A lone loop histidine sits among the mostly helical residues of a surface on the ribonuclease P protein component from Micrococcaceae. This surface, which mixes hydrophobic and charged side chains, is the target of the nanobody considered here. Every statement about binding derives from computed structures, and neither the structures nor the outcomes have been measured.

Target sequence: MLPQRHRMRTSTEFSHAFRSGIRTGRRNIVVSTAKNPGKTTQVGFIVSKAVGNAVTRNLVKRRLRELAALTCAAHPEGYAIAVRALPASASASWDQLRRDYESALETAFAKLDLHQSKEKP

Starting nanobody: QVQLQESGGGLVQPGGSLRLSCAASGFNLKSFVMSWVRQAPGEGREWVSSIGSIFGRTYYADSVKGRFTIARDNVKNTLYLLMDSLKSDDTAVYYCARGLNLDPSDIDSWGQGTQVTVSS

This is the structural model for those sequences.
Amino acid sequence: MLPQRHRMRTSTEFSHAFRSGIRTGRRNIVVSTAKNPGKTTQVGFIVSKAVGNAVTRNLVKRRLRELAALTCAAHPEGYAIAVRALPASASASWDQLRRDYESALETAFAKLDLHQSKEKP
Amino acid sequence: QVQLQESGGGLVQPGGSLRLSCAASGFNLKSFVMSWVRQAPGEGREWVSSIGSIFGRTYYADSVKGRFTIARDNVKNTLYLLMDSLKSDDTAVYYCARGLNLDPSDIDSWGQGTQVTVSS
Repeated sequence: MLPQRHRMRTSTEFSHAFRSGIRTGRRNIVVSTAKNPGKTTQVGFIVSKAVGNAVTRNLVKRRLRELAALTCAAHPEGYAIAVRALPASASASWDQLRRDYESALETAFAKLDLHQSKEKP
Repeated sequence: QVQLQESGGGLVQPGGSLRLSCAASGFNLKSFVMSWVRQAPGEGREWVSSIGSIFGRTYYADSVKGRFTIARDNVKNTLYLLMDSLKSDDTAVYYCARGLNLDPSDIDSWGQGTQVTVSS
């Protein structure tokens, strides 16, 4: 379960992730990840009608919230993460969705760390 | 600069244990997928274990499951491989590797390796 303090809710929070973040795409999701120094990690979800009906969208969103809870347990501070579900996520298995989510965020976290190292000159 | 320095290898009898260490500098270990890869004489490289950056999940090759444990210490910026119940087939040079994700093609940095020899 993803605690309320870790849930991205406002357009301002989403806009920060989109404008300042690294965008990483996979078959089932696109993730925008930004640094949020000194602040609680927040994860937001965008699951549009392109994914499916309300039952399908709620299932996808529930799965993404479970993955986000694991993310926030390991990284409780410092990130703003916006996860957009793509239409393929409607038929993805749990393992396929988890692998895409993990892979997209792995790449984003690595790139954010590399950018931080490079910006000092 | 990125550096990975392995240590803790050596000669050990079958059934014995070793702990390998990989000291990382120039980057935050927590932000990358970290892996152990081994190479026996005359063989190709064989992936052994990884620890993911996002969930902290650990992954193991079938040949080492239940015997090896990968761990990291983010304070010391050090990766470990705890090897128990060692067999002669575990004899190899063990490399620490940094990757952008779990795909081995995304490994961008390697250590120099540490020799593990399991012999009676």

Residues are numbered sequentially along each chain, without an antibody numbering scheme. Each mutant is built on and compared with the reference, the best design up to that point.

## I54->V

Binder I54, in CDR2, rests against target T71, L105, E106 and F109, and valine shortens it by one carbon. Predicted affinity is essentially unchanged, so the starting design remains the reference. V54 keeps these neighbours and also touches target E102, suggesting that either branched side chain can cover the patch.

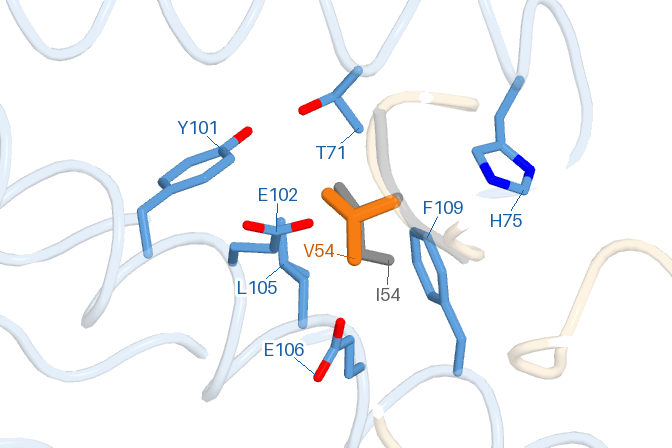
I54->V near target T71, L105, E106 and F109, with the old side chain gray, the new one orange and target residues blue. Here and below, any dashes link polar atoms that lie close in one sampled model; the description keeps to bonds found in a majority of the models.

## F55->V

Valine replaces binder F55, whose ring lies across target L67, L70, R98, Y101 and E102. The mutation is expected to enhance affinity and is carried forward. V55 touches only L70, but binder I54 gains a backbone hydrogen bond to target H75, and binder R57 forms a salt bridge with target E102. Removing the ring may let CDR2 settle where its other residues interact better.

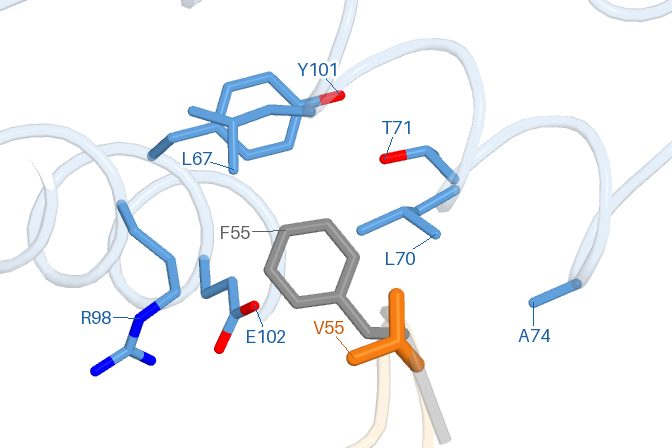
F55->V beside target L67, L70, R98, Y101 and E102.

## F32->R

In CDR1, binder F32 contacts target A110, D113 and L114. Exchanging it for arginine brings a large predicted loss, and F32 stays. The complex cannot be modelled reliably. Although arginine could in principle pair with D113, it probably serves the nonpolar A110 and L114 less well than a ring does.

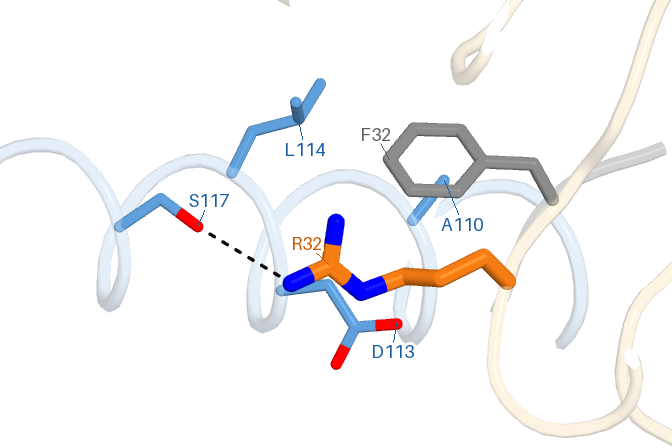
F32->R with target A110, D113, L114 and S117.

## K30->H

Binder K30, which hydrogen-bonds to the backbone of target A74 and leans on H75, becomes histidine. Little change in affinity is expected, and the reference keeps lysine. H30 retains the H75 contact without the hydrogen bond, implying that this bond contributes little.

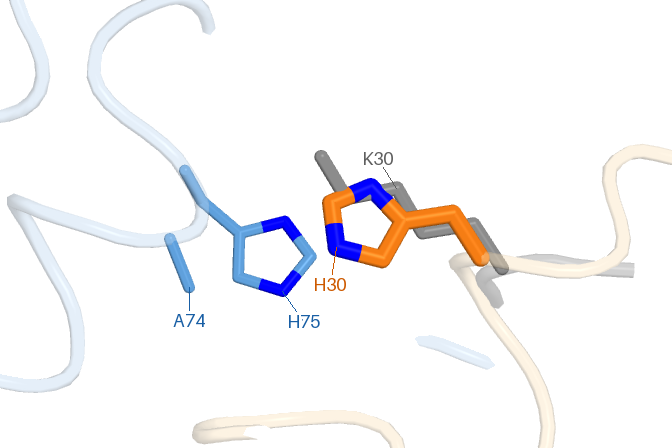
K30->H next to target A74 and H75.

## G52->A

Alanine adds a methyl group to binder G52, a CDR2 residue that only grazes target E106. This is predicted to impair binding, so glycine is retained. A52 remains at the fringe of E106, while binder S53 and I54 gain hydrogen bonds to that glutamate. These contacts do not explain the loss; the loop may need the conformational freedom of glycine.

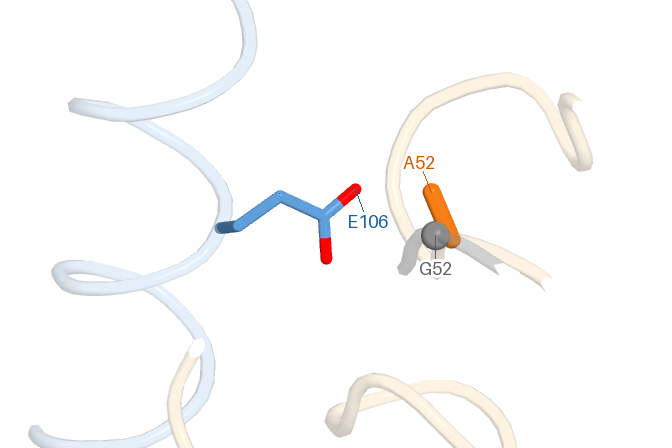
G52->A near target E106.

## V55->W

Binder V55, in contact with target L70 alone, is enlarged to tryptophan. Predicted affinity decreases sharply, leaving the reference as it is. No dependable binding geometry emerges. Together with the preference for valine over phenylalanine, this suggests that bulky rings here interfere with the seating of CDR2.

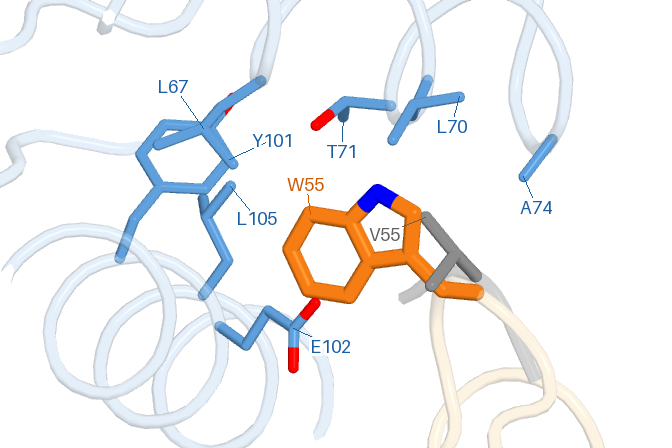
V55->W among target L67, L70, T71 and Y101.

## R57->T

Threonine replaces binder R57, which forms a salt bridge with target E102 and lies against the similarly charged R98. The mutation is expected to reduce affinity greatly and is not kept. T57 offers E102 only a hydrogen bond. Binder I54 loses its backbone bond to target H75, although it now touches Y101, and binder V55 reaches E102. The salt bridge and the accompanying loop position apparently outweigh any repulsion from R98.

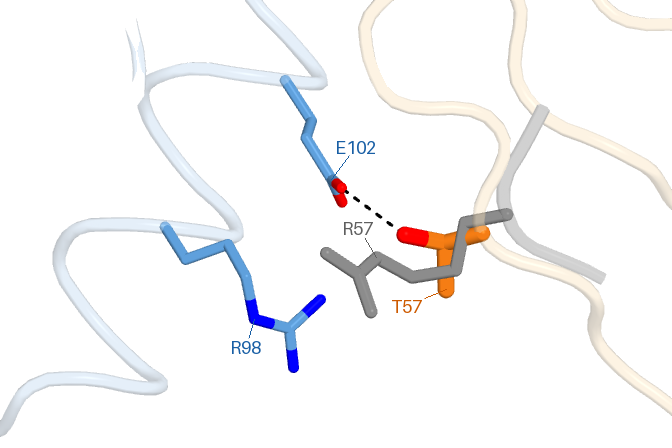
R57->T with target R98 and E102.

## I54->H

Binder I54 touches target T71, L105, E106 and F109 and makes a backbone hydrogen bond with H75. Histidine in its place is predicted to impair binding severely, and the reference stands. The mutant's placement on the target is uncertain. A flat, polar imidazole is probably a poor match for a patch built around L105 and F109.

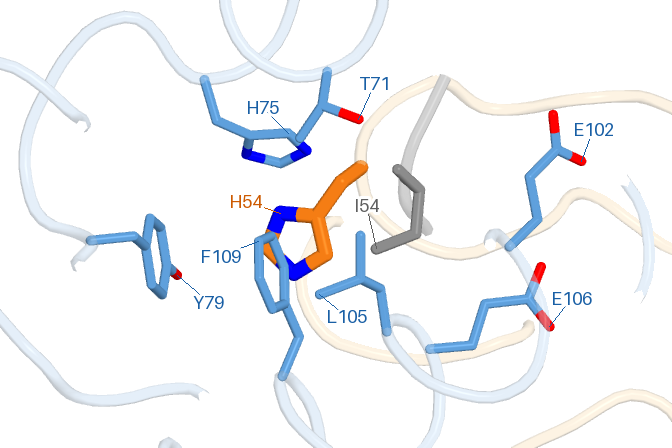
I54->H superimposed on the reference pose, near target T71, H75, L105 and F109.

## F32->W

Tryptophan extends the ring of binder F32, which sits against target A110, D113 and L114. The result is a predicted gain, and F32->W/F55->V becomes the reference. W32 preserves these contacts and hydrogen-bonds to D113, while binder N28 adds a backbone hydrogen bond to the same aspartate. Indole seems to suit this mixed surface because it combines a broad nonpolar face with an NH donor.

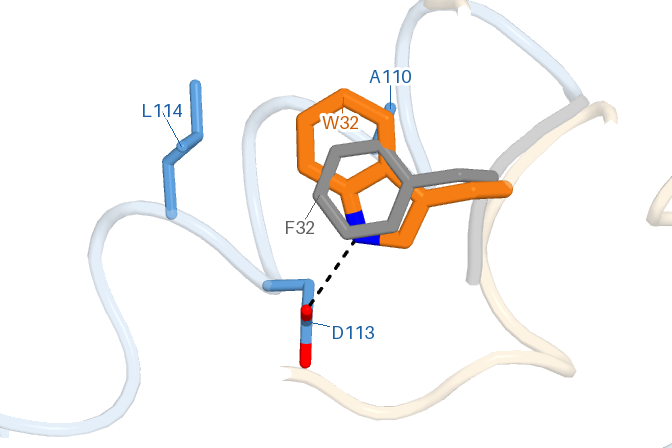
F32->W against target A110, D113 and L114.

## V55->R

Arginine is introduced at binder V55, the neighbour of target L70. A steep decrease in predicted affinity follows, so valine remains. The model gives no trustworthy arrangement of the two proteins. Despite the nearby target E102, a long, charged side chain appears ill suited to a position where compact valine meets a leucine.

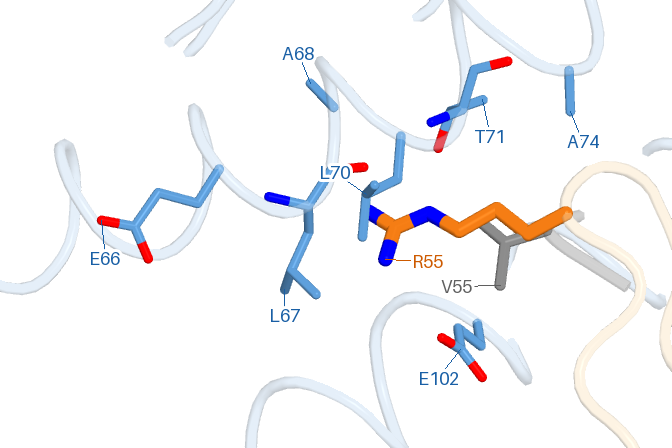
V55->R overlaid on the reference pose, with target L67, L70, T71 and E102.

## W32->N

Binder W32 covers target A110, D113 and L114 and hydrogen-bonds to D113. Its replacement by asparagine is expected to reduce affinity substantially, and tryptophan is kept. New contacts cannot be assigned with confidence. Asparagine, like arginine, can donate hydrogen bonds, so the losses with both suggest that a donor is insufficient without the aromatic surface.

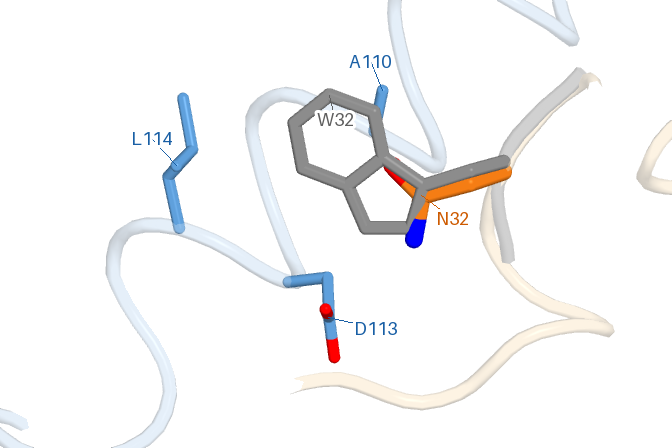
W32->N placed on the reference pose, beside target A110, D113 and L114.

## K30->R

Arginine preserves the charge of binder K30, which touches target H75 and bonds to the A74 backbone. Predicted affinity holds roughly level, and the reference is unchanged. R30 contacts H75 but lacks the hydrogen bond, and in CDR3, binder N101 loses contact with target S103. As with histidine, the position appears tolerant of a substitution that still reaches H75.

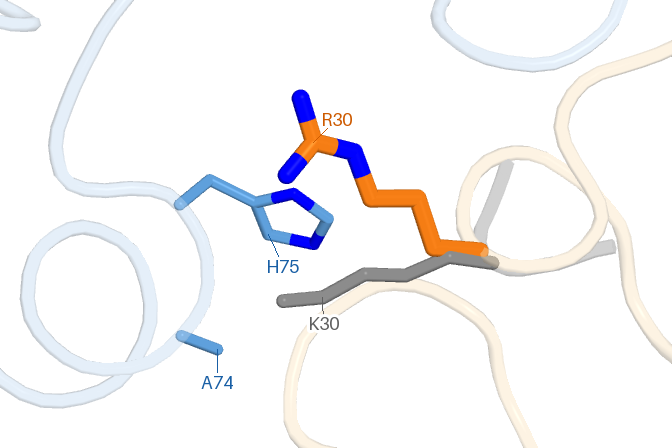
K30->R alongside target A74 and H75.

## S53->R

Binder S53, linked to target H75 by a backbone hydrogen bond, is changed to arginine. The predicted loss is large, and serine stays. With no reliable model of the complex, the cause is uncertain, but the much longer side chain may crowd the loop where it approaches H75.

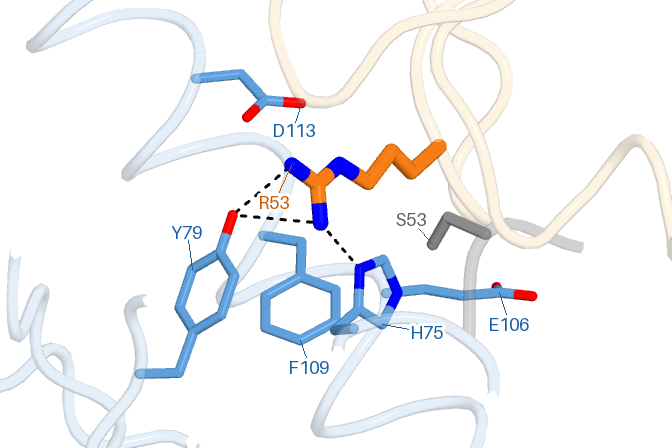
S53->R near target H75, Y79, E106 and F109.

## I54->Y

Tyrosine replaces binder I54 amid target T71, L105, E106 and F109, beside the backbone bond to H75. This is predicted to impair binding heavily, and the mutant is set aside. Its bound position is unresolved. The parallel with histidine suggests that the space does not accommodate a rigid ring bearing a polar group.

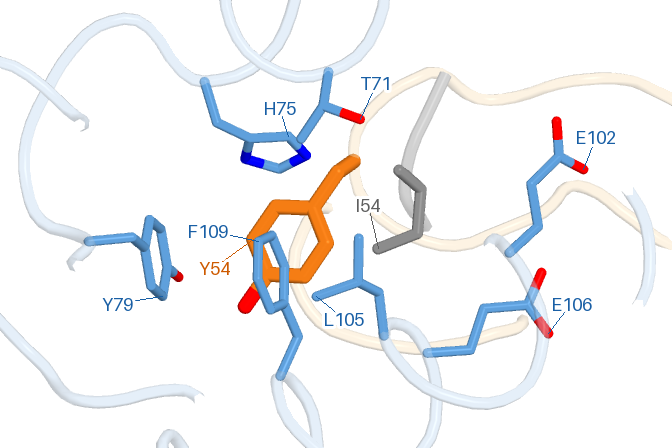
I54->Y superimposed on the reference pose, among target T71, H75, L105 and F109.

## I54->V with W32 and V55

Binder I54 is again shortened to valine, now in a reference where it bonds to target H75 as well as touching T71, L105, E106 and F109. Predicted affinity increases, and the mutation is retained. V54 keeps all these interactions and adds contact with target E102. That contact also appears when the same mutation is neutral in the starting design, so it cannot alone explain the gain. The benefit may depend on how the loop sits once V55 and W32 are present, although their roles in this effect are not separated.

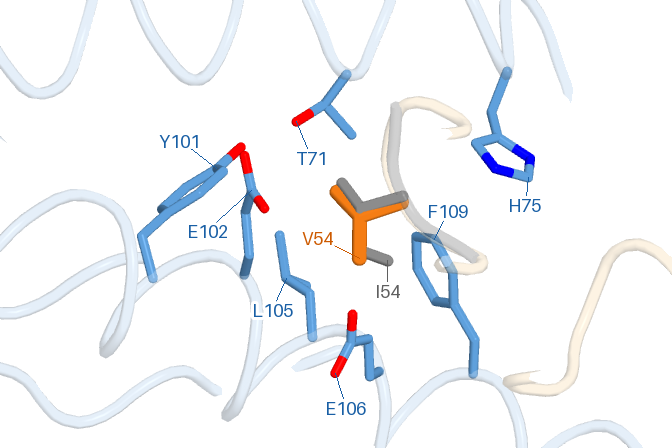
I54->V with target T71, H75, E102, L105, E106 and F109.

## What the target favors

The best design is F32->W/I54->V/F55->V, which has a confidently modelled interface and a large predicted gain in affinity over the start.

Final nanobody: QVQLQESGGGLVQPGGSLRLSCAASGFNLKSWVMSWVRQAPGEGREWVSSIGSVVGRTYYADSVKGRFTIARDNVKNTLYLLMDSLKSDDTAVYYCARGLNLDPSDIDSWGQGTQVTVSS

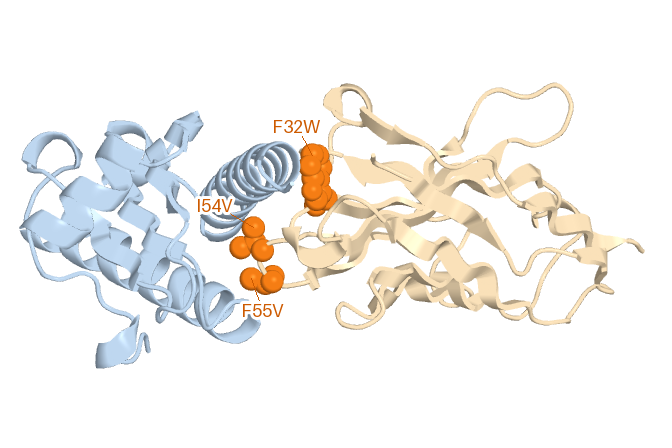
The final complex, with the target pale blue, the binder pale orange and the side chains that differ from the start as orange spheres.

In CDR1, the predictions favor an aromatic residue at binder position 32, preferably tryptophan, which covers target A110 and L114 while bonding to D113. In CDR2, they favor compact, branched, nonpolar side chains, with V54 against target T71, L105 and F109 and V55 against L70. Arginine at binder position 57 supplies the salt bridge to target E102, and the small G52 and S53 are preferred in a loop that makes backbone hydrogen bonds with target H75.

Binder position 30 accepts lysine, histidine or arginine about equally. Binder N28 and S31 meet target D113, and L100 and N101 in CDR3 bond to target T107, but no mutant tests their importance.

The predictions argue against rings at binder positions 54 and 55, arginine at 32, 53 or 55, asparagine at 32, a side chain at 52, and giving up the salt bridge at 57. A side chain that touches more of this target is not necessarily better, since a smaller one may allow the whole loop to fit.